Side-chain replacements in a minibinder against a bacterial SRPBCC domain-containing protein

The target was a bacterial SRPBCC domain-containing protein: MSTEITREIFIEASPETVYPYLTEQDKASQWFGTITEMEGRPGGRFRVGAHEDLMVTGEFVETVPNRKVVFTWGGIEGLAGGESTVEITLRATDGGTHLTLRHYDLPNEKAAENFGQGWVVHAFPLLKLVAEGGSTEERCFRRVPTPRNPSGNGQVA

The starting minibinder was: MDEDLEIALEVIYERSEEFVKKFVGKEIVSFKVVKEVIIKSDNSFYYMAEYEVEAKDGDKIVKVELDARAQLFKDKEGDYWIDYVIATREQ

Predicted starting complex, target first:
């Protein structure tokens, strides 16, 4: 079963400024996540994540300079070992870029809603910020401590 | 869920405070959370916030605007991890 989402954002920067943040490792890592590999051309691969169990990998399917990227997106968070496809298009408008993201081949509507929230709440605000001249100053990936259980832990038994 | 969120927020606030102190490198006069959005679903937490920090730089007060973002992940063993980012706007 295939599901699709579409999300949009306006970025106060030209498509020529935005596009490198989609295809160049150093720029993409400022908003996309911890990137250990990225070759932003058709057939190029990428890896995002700081933990082996939480790694997202994909492959660029199509790139049109300053206008469009298409890449696959695989890994965790509602994607049970399958792959989905992300298409990002950039349209020049007065004052900046209208960015449209389509994310399709998703396994179900819950996954679509979860990924859609991630794009809008997490990824897009960072992309907008850095493309408009900001900078990510620090990125940290760390384990969240487990709440203590009054009865102790499993090892005690 | 709410306990995991509270602990994740403590991590976020600790990292934000620690980073702000290091980045500003000056005496902090105020630290304000201007906007804070938390989105929860069955297995996902997303955090977005805007901070305004005022600090002394010699004889003047400078304003630093920061954006904090976080996403919560769950690994194969059921442990939660947080991907935390703090960023500055150009000005």
């Amino acid at each position: 079963m295939s599901t699709e989402i579409t999300r949009e954002i306006f970025i106060e920067a030209s498509p020529e400024t935005v596009y490198p943040y989609l295809t160049e490792q150093d720029k993409a890592s400022q908003w996309f996540g911890t990137i250990t590999e990225m070759e932003g051309r058709p057939g190029g691969r990428f890896r995002v994540g700081a933990h082996e169990d939480l790694m997202v990998t994909g492959e660029f399917v199509e790139t049109v300079p300053n206008r469009k990227v298409v890449f696959t997106w695989g890994g965790i968070e509602g994607l049970a070992g399958g792959e989905s496809t992300v298409e990002i298009t950039l349209r020049a408008t007065d004052g900046g870029t209208h960015l449209t993201l389509r994310h399709y081949d998703l396994p179900n509507e819950k996954a679509a809603e979860n990924f859609g929230q991630g794009w809008v709440v997490h990824a897009f605000p960072l992309l907008k910020l850095v493309a408009e001249g900001g900078s990510t100053e620090e990125r940290c990936f760390r384990r969240v401590p487990t709440p203590r259980n009054p009865s102790g832990n499993g090892q005690v038994a | 869920m709410d306990e995991d969120l509270e602990i994740a927020l403590e991590v976020i606030y600790e990292r934000s405070e620690e980073f702000v102190k290091k980045f500003v490198g000056k005496e902090i006069v105020s630290f304000k959370v201007v906007k804070e959005v938390i989105i929860k679903s069955d297995n996902s937490f997303y955090y977005m916030a805007e901070y305004e920090v005022e600090a002394k730089d010699g004889d003047k007060i400078v304003k630093v605007e920061l954006d904090a973002r976080a996403q919560l992940f769950k690994d194969k063993e059921g442990d939660y991890w947080i991907d935390y980012v703090i960023a500055t706007r150009e000005q």

Every structure and every effect on binding described here was computed rather than measured.

The first mutant changed the binder from E to D at position 14 and from T to H at position 88. E14 had no stable partner, while T88 paired with the backbone of target S135 and hydrogen-bonded to target E137. Predicted binding was much weaker. The binder could not be placed reliably, and either replacement could have been responsible.

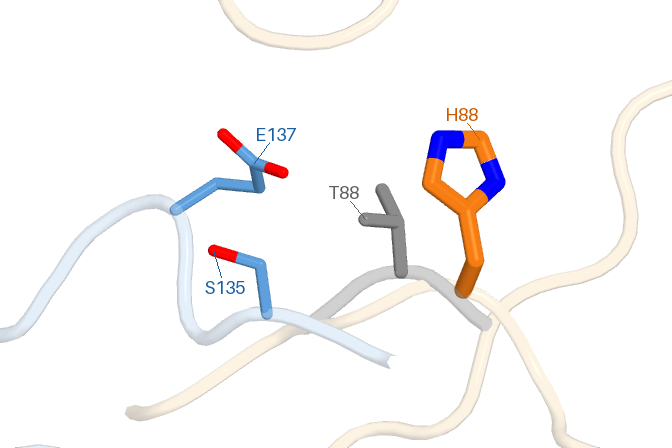
T to H at position 88, overlaid on the earlier pose, with the old side chain gray, the new one orange and target S135 and E137 blue. These views use one predicted model apiece and draw its polar contacts as dashes; a bond that most other predictions lack is treated as absent in the text.

Next came F to Y at position 73 and I to F at position 86. F73 rested against target L54 and F141, and I86 made backbone hydrogen bonds with target E137 and E138. The mutant underperformed badly in silico. No trustworthy pose emerged, though one of the larger side chains may have crowded the interface or the binder's own fold.

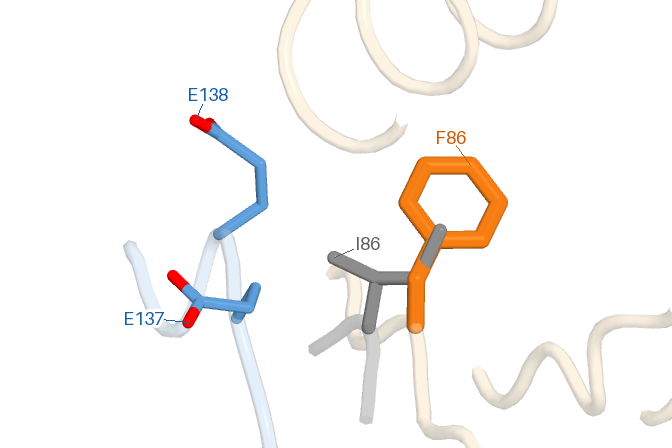
I to F at position 86, near target E137 and E138.

E to R at position 14 was tried alone, at a residue with no lasting target contact. It was predicted to weaken binding greatly, and the pose became uncertain. The starting contacts did not explain this, although repulsion from nearby target R142 was a possibility.

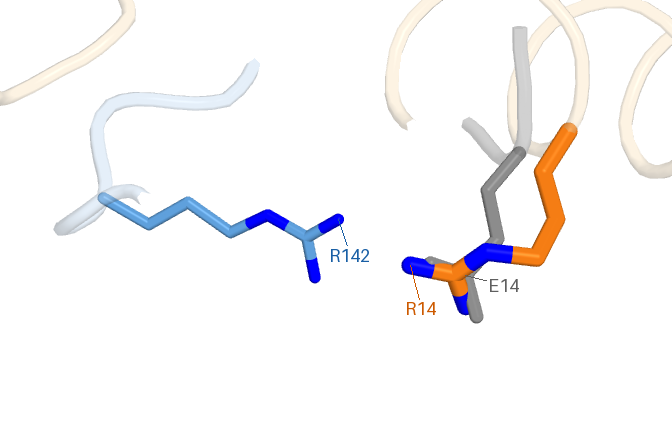
E to R at position 14, beside target R142.

Another mutant combined A to Q at position 70 with R to W at position 89. A70 had grazed target H122, and R89 lay against target L129. The pair was expected to hurt severely. Both added bulk, but without a credible complex the cause remained open.

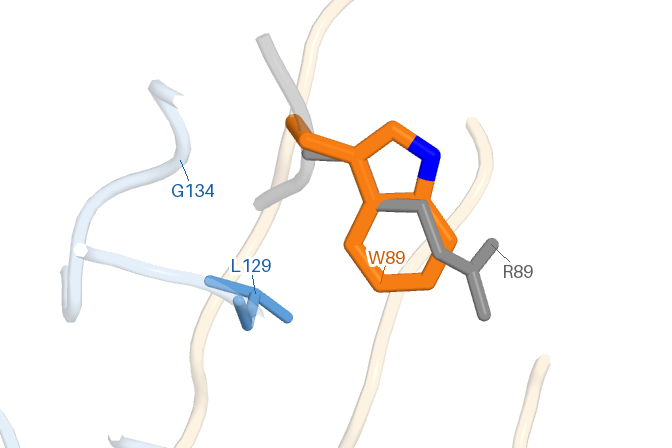
R to W at position 89, overlaid on the earlier pose, with target L129 and G134.

E to Q at position 14 was then paired with K to E at position 76. Of the old residues, only K76 had a steady partner, target D53. Predicted binding was weaker, so the starting sequence remained the best design so far. The pose was unresolved, but placing a carboxylate beside target D53 may have been unfavorable.

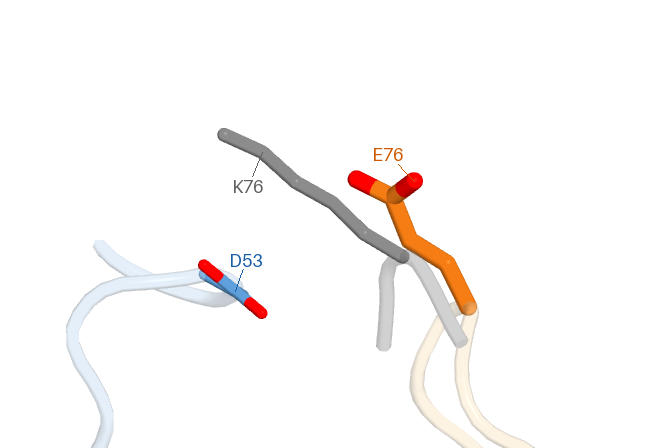
K to E at position 76, overlaid on the earlier pose, with target D53.

E to K at position 90 altered a loop residue that touched target G133. The modelled interface improved, and the replacement was carried forward. K90 kept that contact, while binder R69 gained a hydrogen bond to the backbone of target V121 and binder Y46 lost its bond to target N114. Lysine probably suited the neighborhood of the acidic target E132 better than glutamate had.

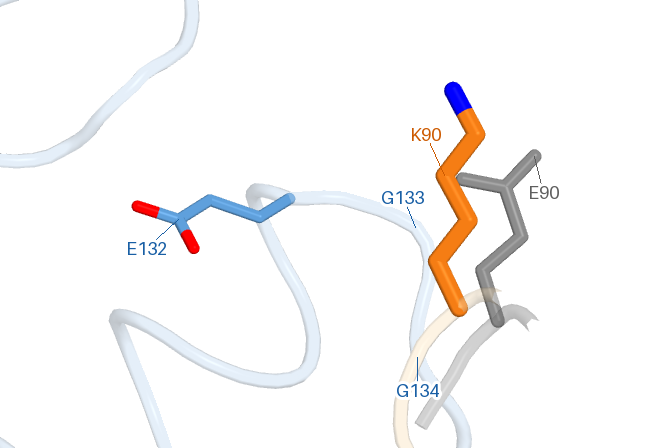
E to K at position 90, with target E132, G133 and G134.

On that background came E to R at position 3 and E to D at position 14, both in the first helix. E3 brushed target P147, and E14 now formed a salt bridge with target R142. This mutant underperformed by a wide margin in silico. R3 only skimmed target P147 and P150, and D14 lost the bridge. Aspartate may have been too short to reach, though its effect was not isolated.

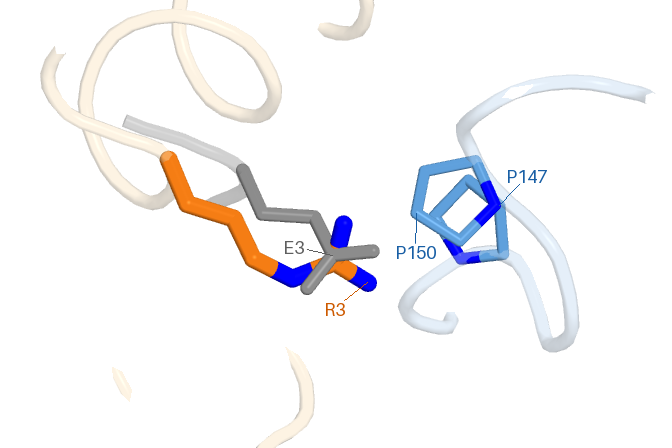
E to R at position 3, with the old binder overlaid on the new pose, near target P147 and P150.

F to Q at position 23 removed a ring that leaned on target E137. Predicted binding was essentially unchanged, and the replacement was not kept. Q23 made no persistent contact, while binder D75 and K76 gained interactions with target H51 and D53, respectively. Either the ring contributed little or those gains offset its loss.

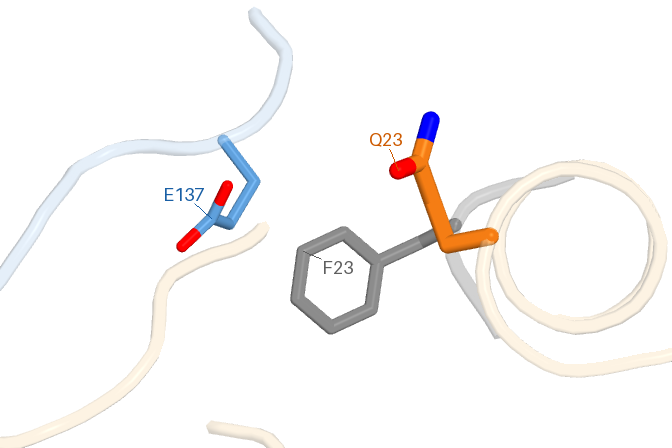
F to Q at position 23, beside target E137.

F to L at position 23 was tried with M to Q at position 48, where the old residues touched target E137 and V121, respectively. The modelled interface deteriorated. L23 lost its contact and Q48 scarcely reached the valine, although binder D75 and K76 made the same gains as before. A polar amide was plausibly a poorer neighbor than methionine for target V121, but the leucine could also have contributed.

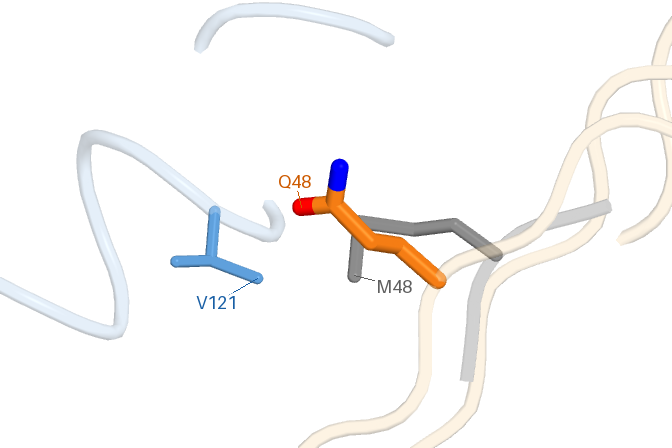
M to Q at position 48, beside target V121.

The next mutant carried E to D at position 3 and R to Q at position 15. E3 lightly touched target P147, while R15 bridged to target E138 but sat close to the like-charged target R142. The pair was predicted to strengthen binding and became part of the best design so far. D3 met target P150, and Q15 hydrogen-bonded to target R142 and touched target V144. Binder E18 also gained a salt bridge to that arginine, suggesting that relief of charge repulsion helped the helix settle, although the replacements were not tested separately.

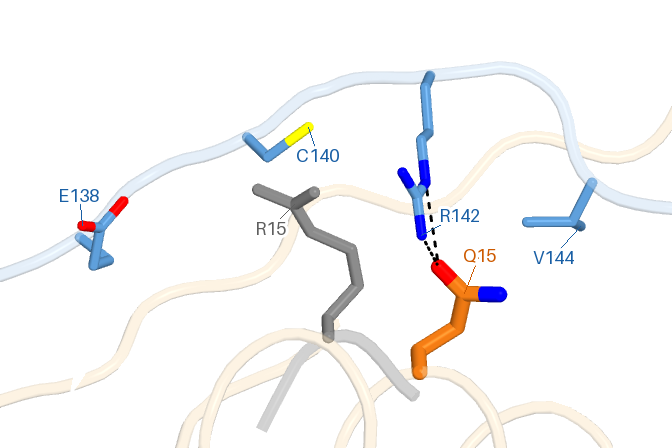
R to Q at position 15, among target E138, C140, R142 and V144.

In the fourth strand, D to E at position 83 accompanied T to S at position 88. D83 bridged to target R139 and touched target F141, and T88 engaged target S135 and E137. These replacements were expected to hurt. E83 retained its contacts and added a hydrogen bond to target T34, but S88 kept only the backbone pairing. Losing threonine's hydrogen bond and packing with target E137 may have outweighed the gain.

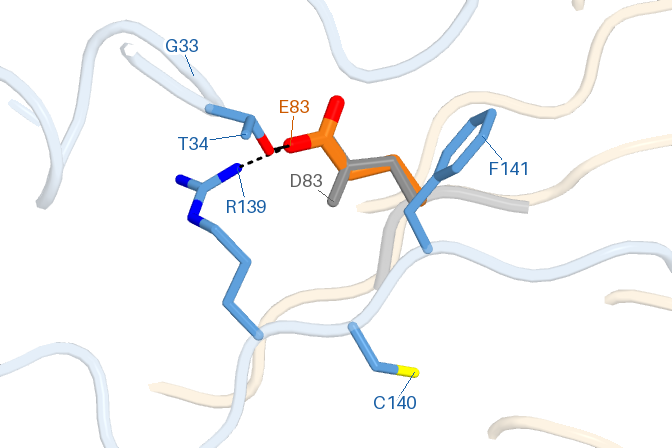
D to E at position 83, with target T34, R139 and F141.

Y to I at position 46 was combined with W to Q at position 81. Y46 lay against target H122, while W81 hydrogen-bonded to target H51 and nestled against target F141, R142 and R143. Predicted binding was far weaker. No dependable pose remained, perhaps because too much aromatic surface had been removed.

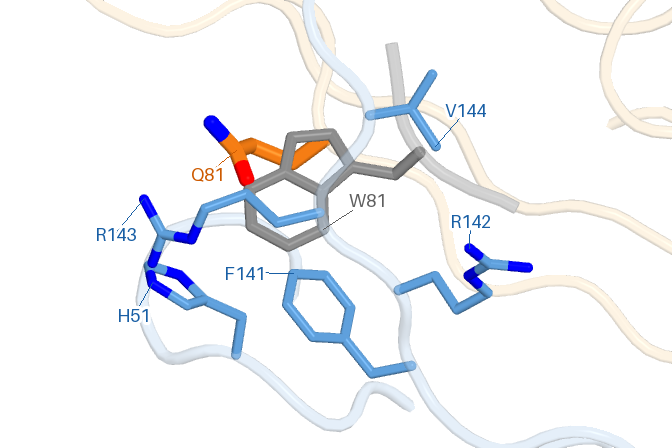
W to Q at position 81, with target H51 and F141 through V144.

Then came D to F at position 42 and R to F at position 69. D42 hardly reached target N114, and R69 touched target H122 and L126 while lying near the positive target R139. The mutant outperformed the best design so far in silico and took its place. F42 spread across target E77, G78, A111, N114 and F115, with a backbone hydrogen bond to N114, and F69 settled on target P125, L126 and L129. Both rings probably buried nonpolar surface that charged residues had served poorly, though their shares could not be separated.

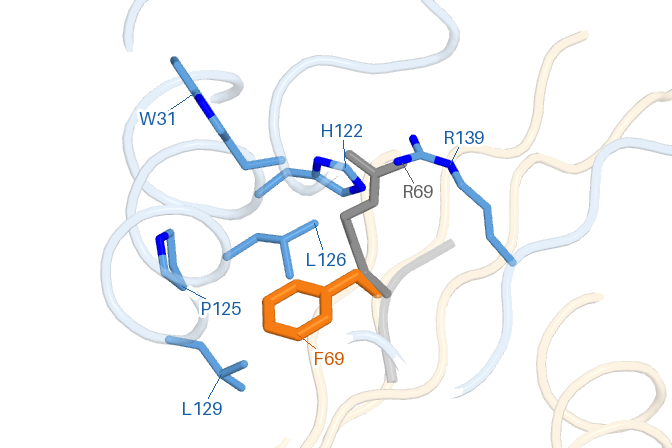
R to F at position 69, with target H122, P125, L126, L129 and R139.

V to I at position 11 came with Y to F at position 84. V11 touched target V144 and P147, and Y84 paired with the backbone of target C140. The mutant performed about equally in silico and was not adopted. Both new residues preserved those contacts, suggesting that neither the added carbon nor the missing hydroxyl mattered much.

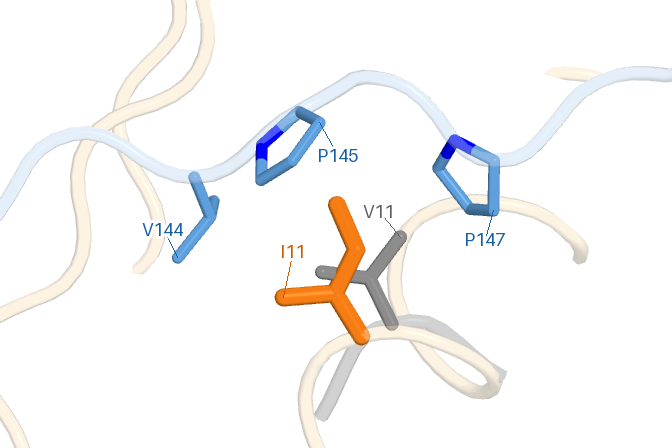
V to I at position 11, near target V144, P145 and P147.

K to R at position 22 was joined by W to Q at position 81. K22 lay along target E138 in a salt bridge, and W81 still engaged target H51 and F141 through R143. The combination was predicted to weaken binding. R22 kept the bridge but lost the packing, while Q81 lost the hydrogen bond to target H51 and the contact with target R142. Glutamine seemed a poor substitute for the broad indole ring, though it was never tested alone.

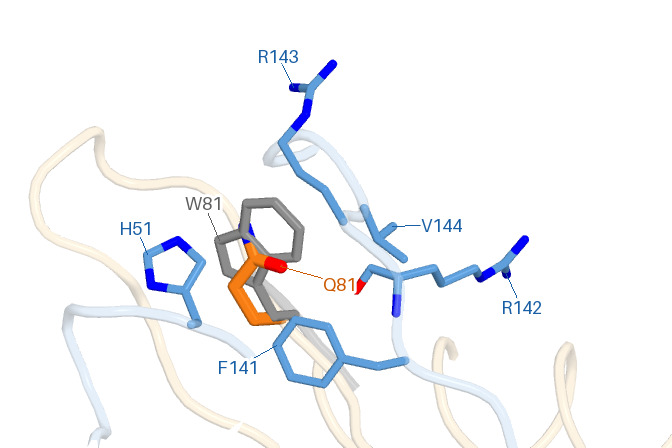
W to Q at position 81, beside target H51, F141, R142 and R143.

S to I at position 44 was paired with V to I at position 85. S44 only grazed target L54, and V85 sat against target T136 and R139. Predicted binding was stronger, and both replacements were kept. I44 fitted against target L54 and I76, while I85 retained valine's partners. The added hydrophobic contact at position 44 offered a plausible reason, but either isoleucine could have helped.

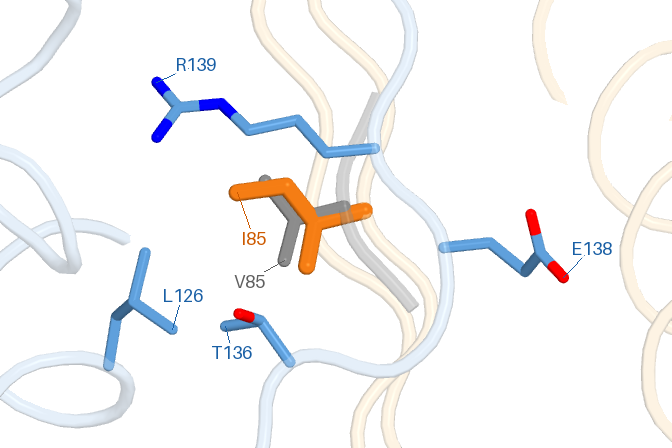
V to I at position 85, with target L126, T136, E138 and R139.

V to S at position 37 changed a first-strand residue that rested on target V121. The modelled interface deteriorated sharply. S37 lost that contact and the binder shifted, with its I7 and V11 leaving target P147. New hydrogen bonds to target D53 and H122 did not compensate. The valine probably helped hold the sheet in place through nonpolar packing.

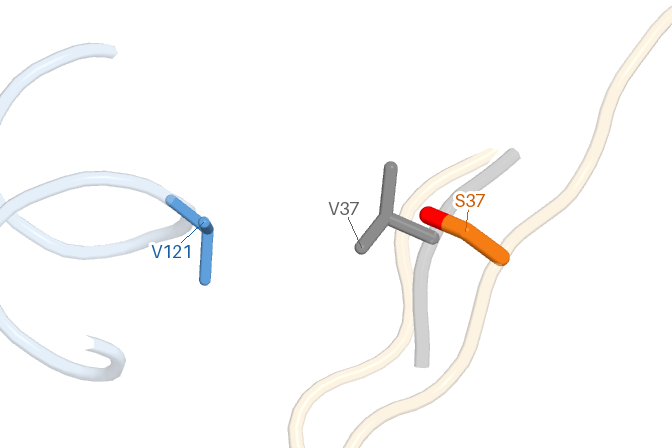
V to S at position 37, beside target V121.

The best design overall carried the new residues D3, Q15, F42, I44, F69, I85 and K90. Its interface was modelled with confidence, and its predicted binding was far stronger than that of the starting design.

Its sequence was: MDDDLEIALEVIYEQSEEFVKKFVGKEIVSFKVVKEVIIKSFNIFYYMAEYEVEAKDGDKIVKVELDAFAQLFKDKEGDYWIDYIIATRKQ

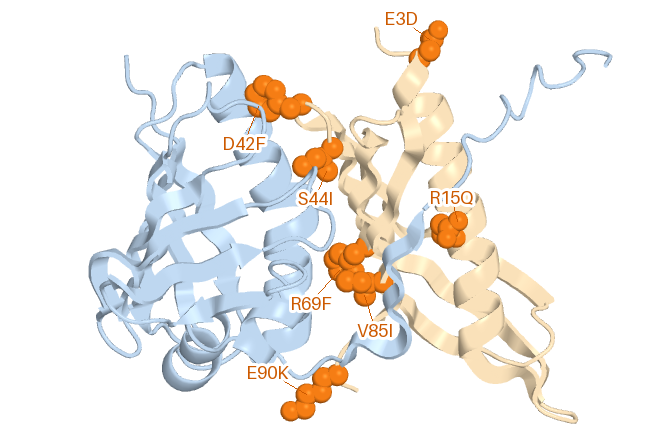
The whole final complex, with the target pale blue, the binder pale orange and the side chains that differ from the start as orange spheres.

The predictions favored a binder whose fourth strand, from position 80 to 88, paired backbone to backbone with the target between S135 and V144. Along it, the best design kept tryptophan at 81 against target H51 and F141, aspartate at 83 opposite target R139, isoleucine at 85, and threonine at 88 for target E137. Beside that strand, the predictions favored nonpolar side chains: phenylalanine at 42 near target F115, isoleucine at 44 on target L54 and I76, phenylalanine at 69 on target P125, L126 and L129, and valine at 37 and methionine at 48 on target V121. They also favored glutamate at 14, a neutral glutamine at 15 facing target R142, and lysine at 90 near target E132.

The clearest things to avoid, each predicted to hurt on its own, were arginine at 14 and serine at 37. Paired replacements argued more tentatively against removing the tryptophan at 81, replacing the threonine at 88, making position 48 polar, or placing like charges next to target D53, R139 and R142.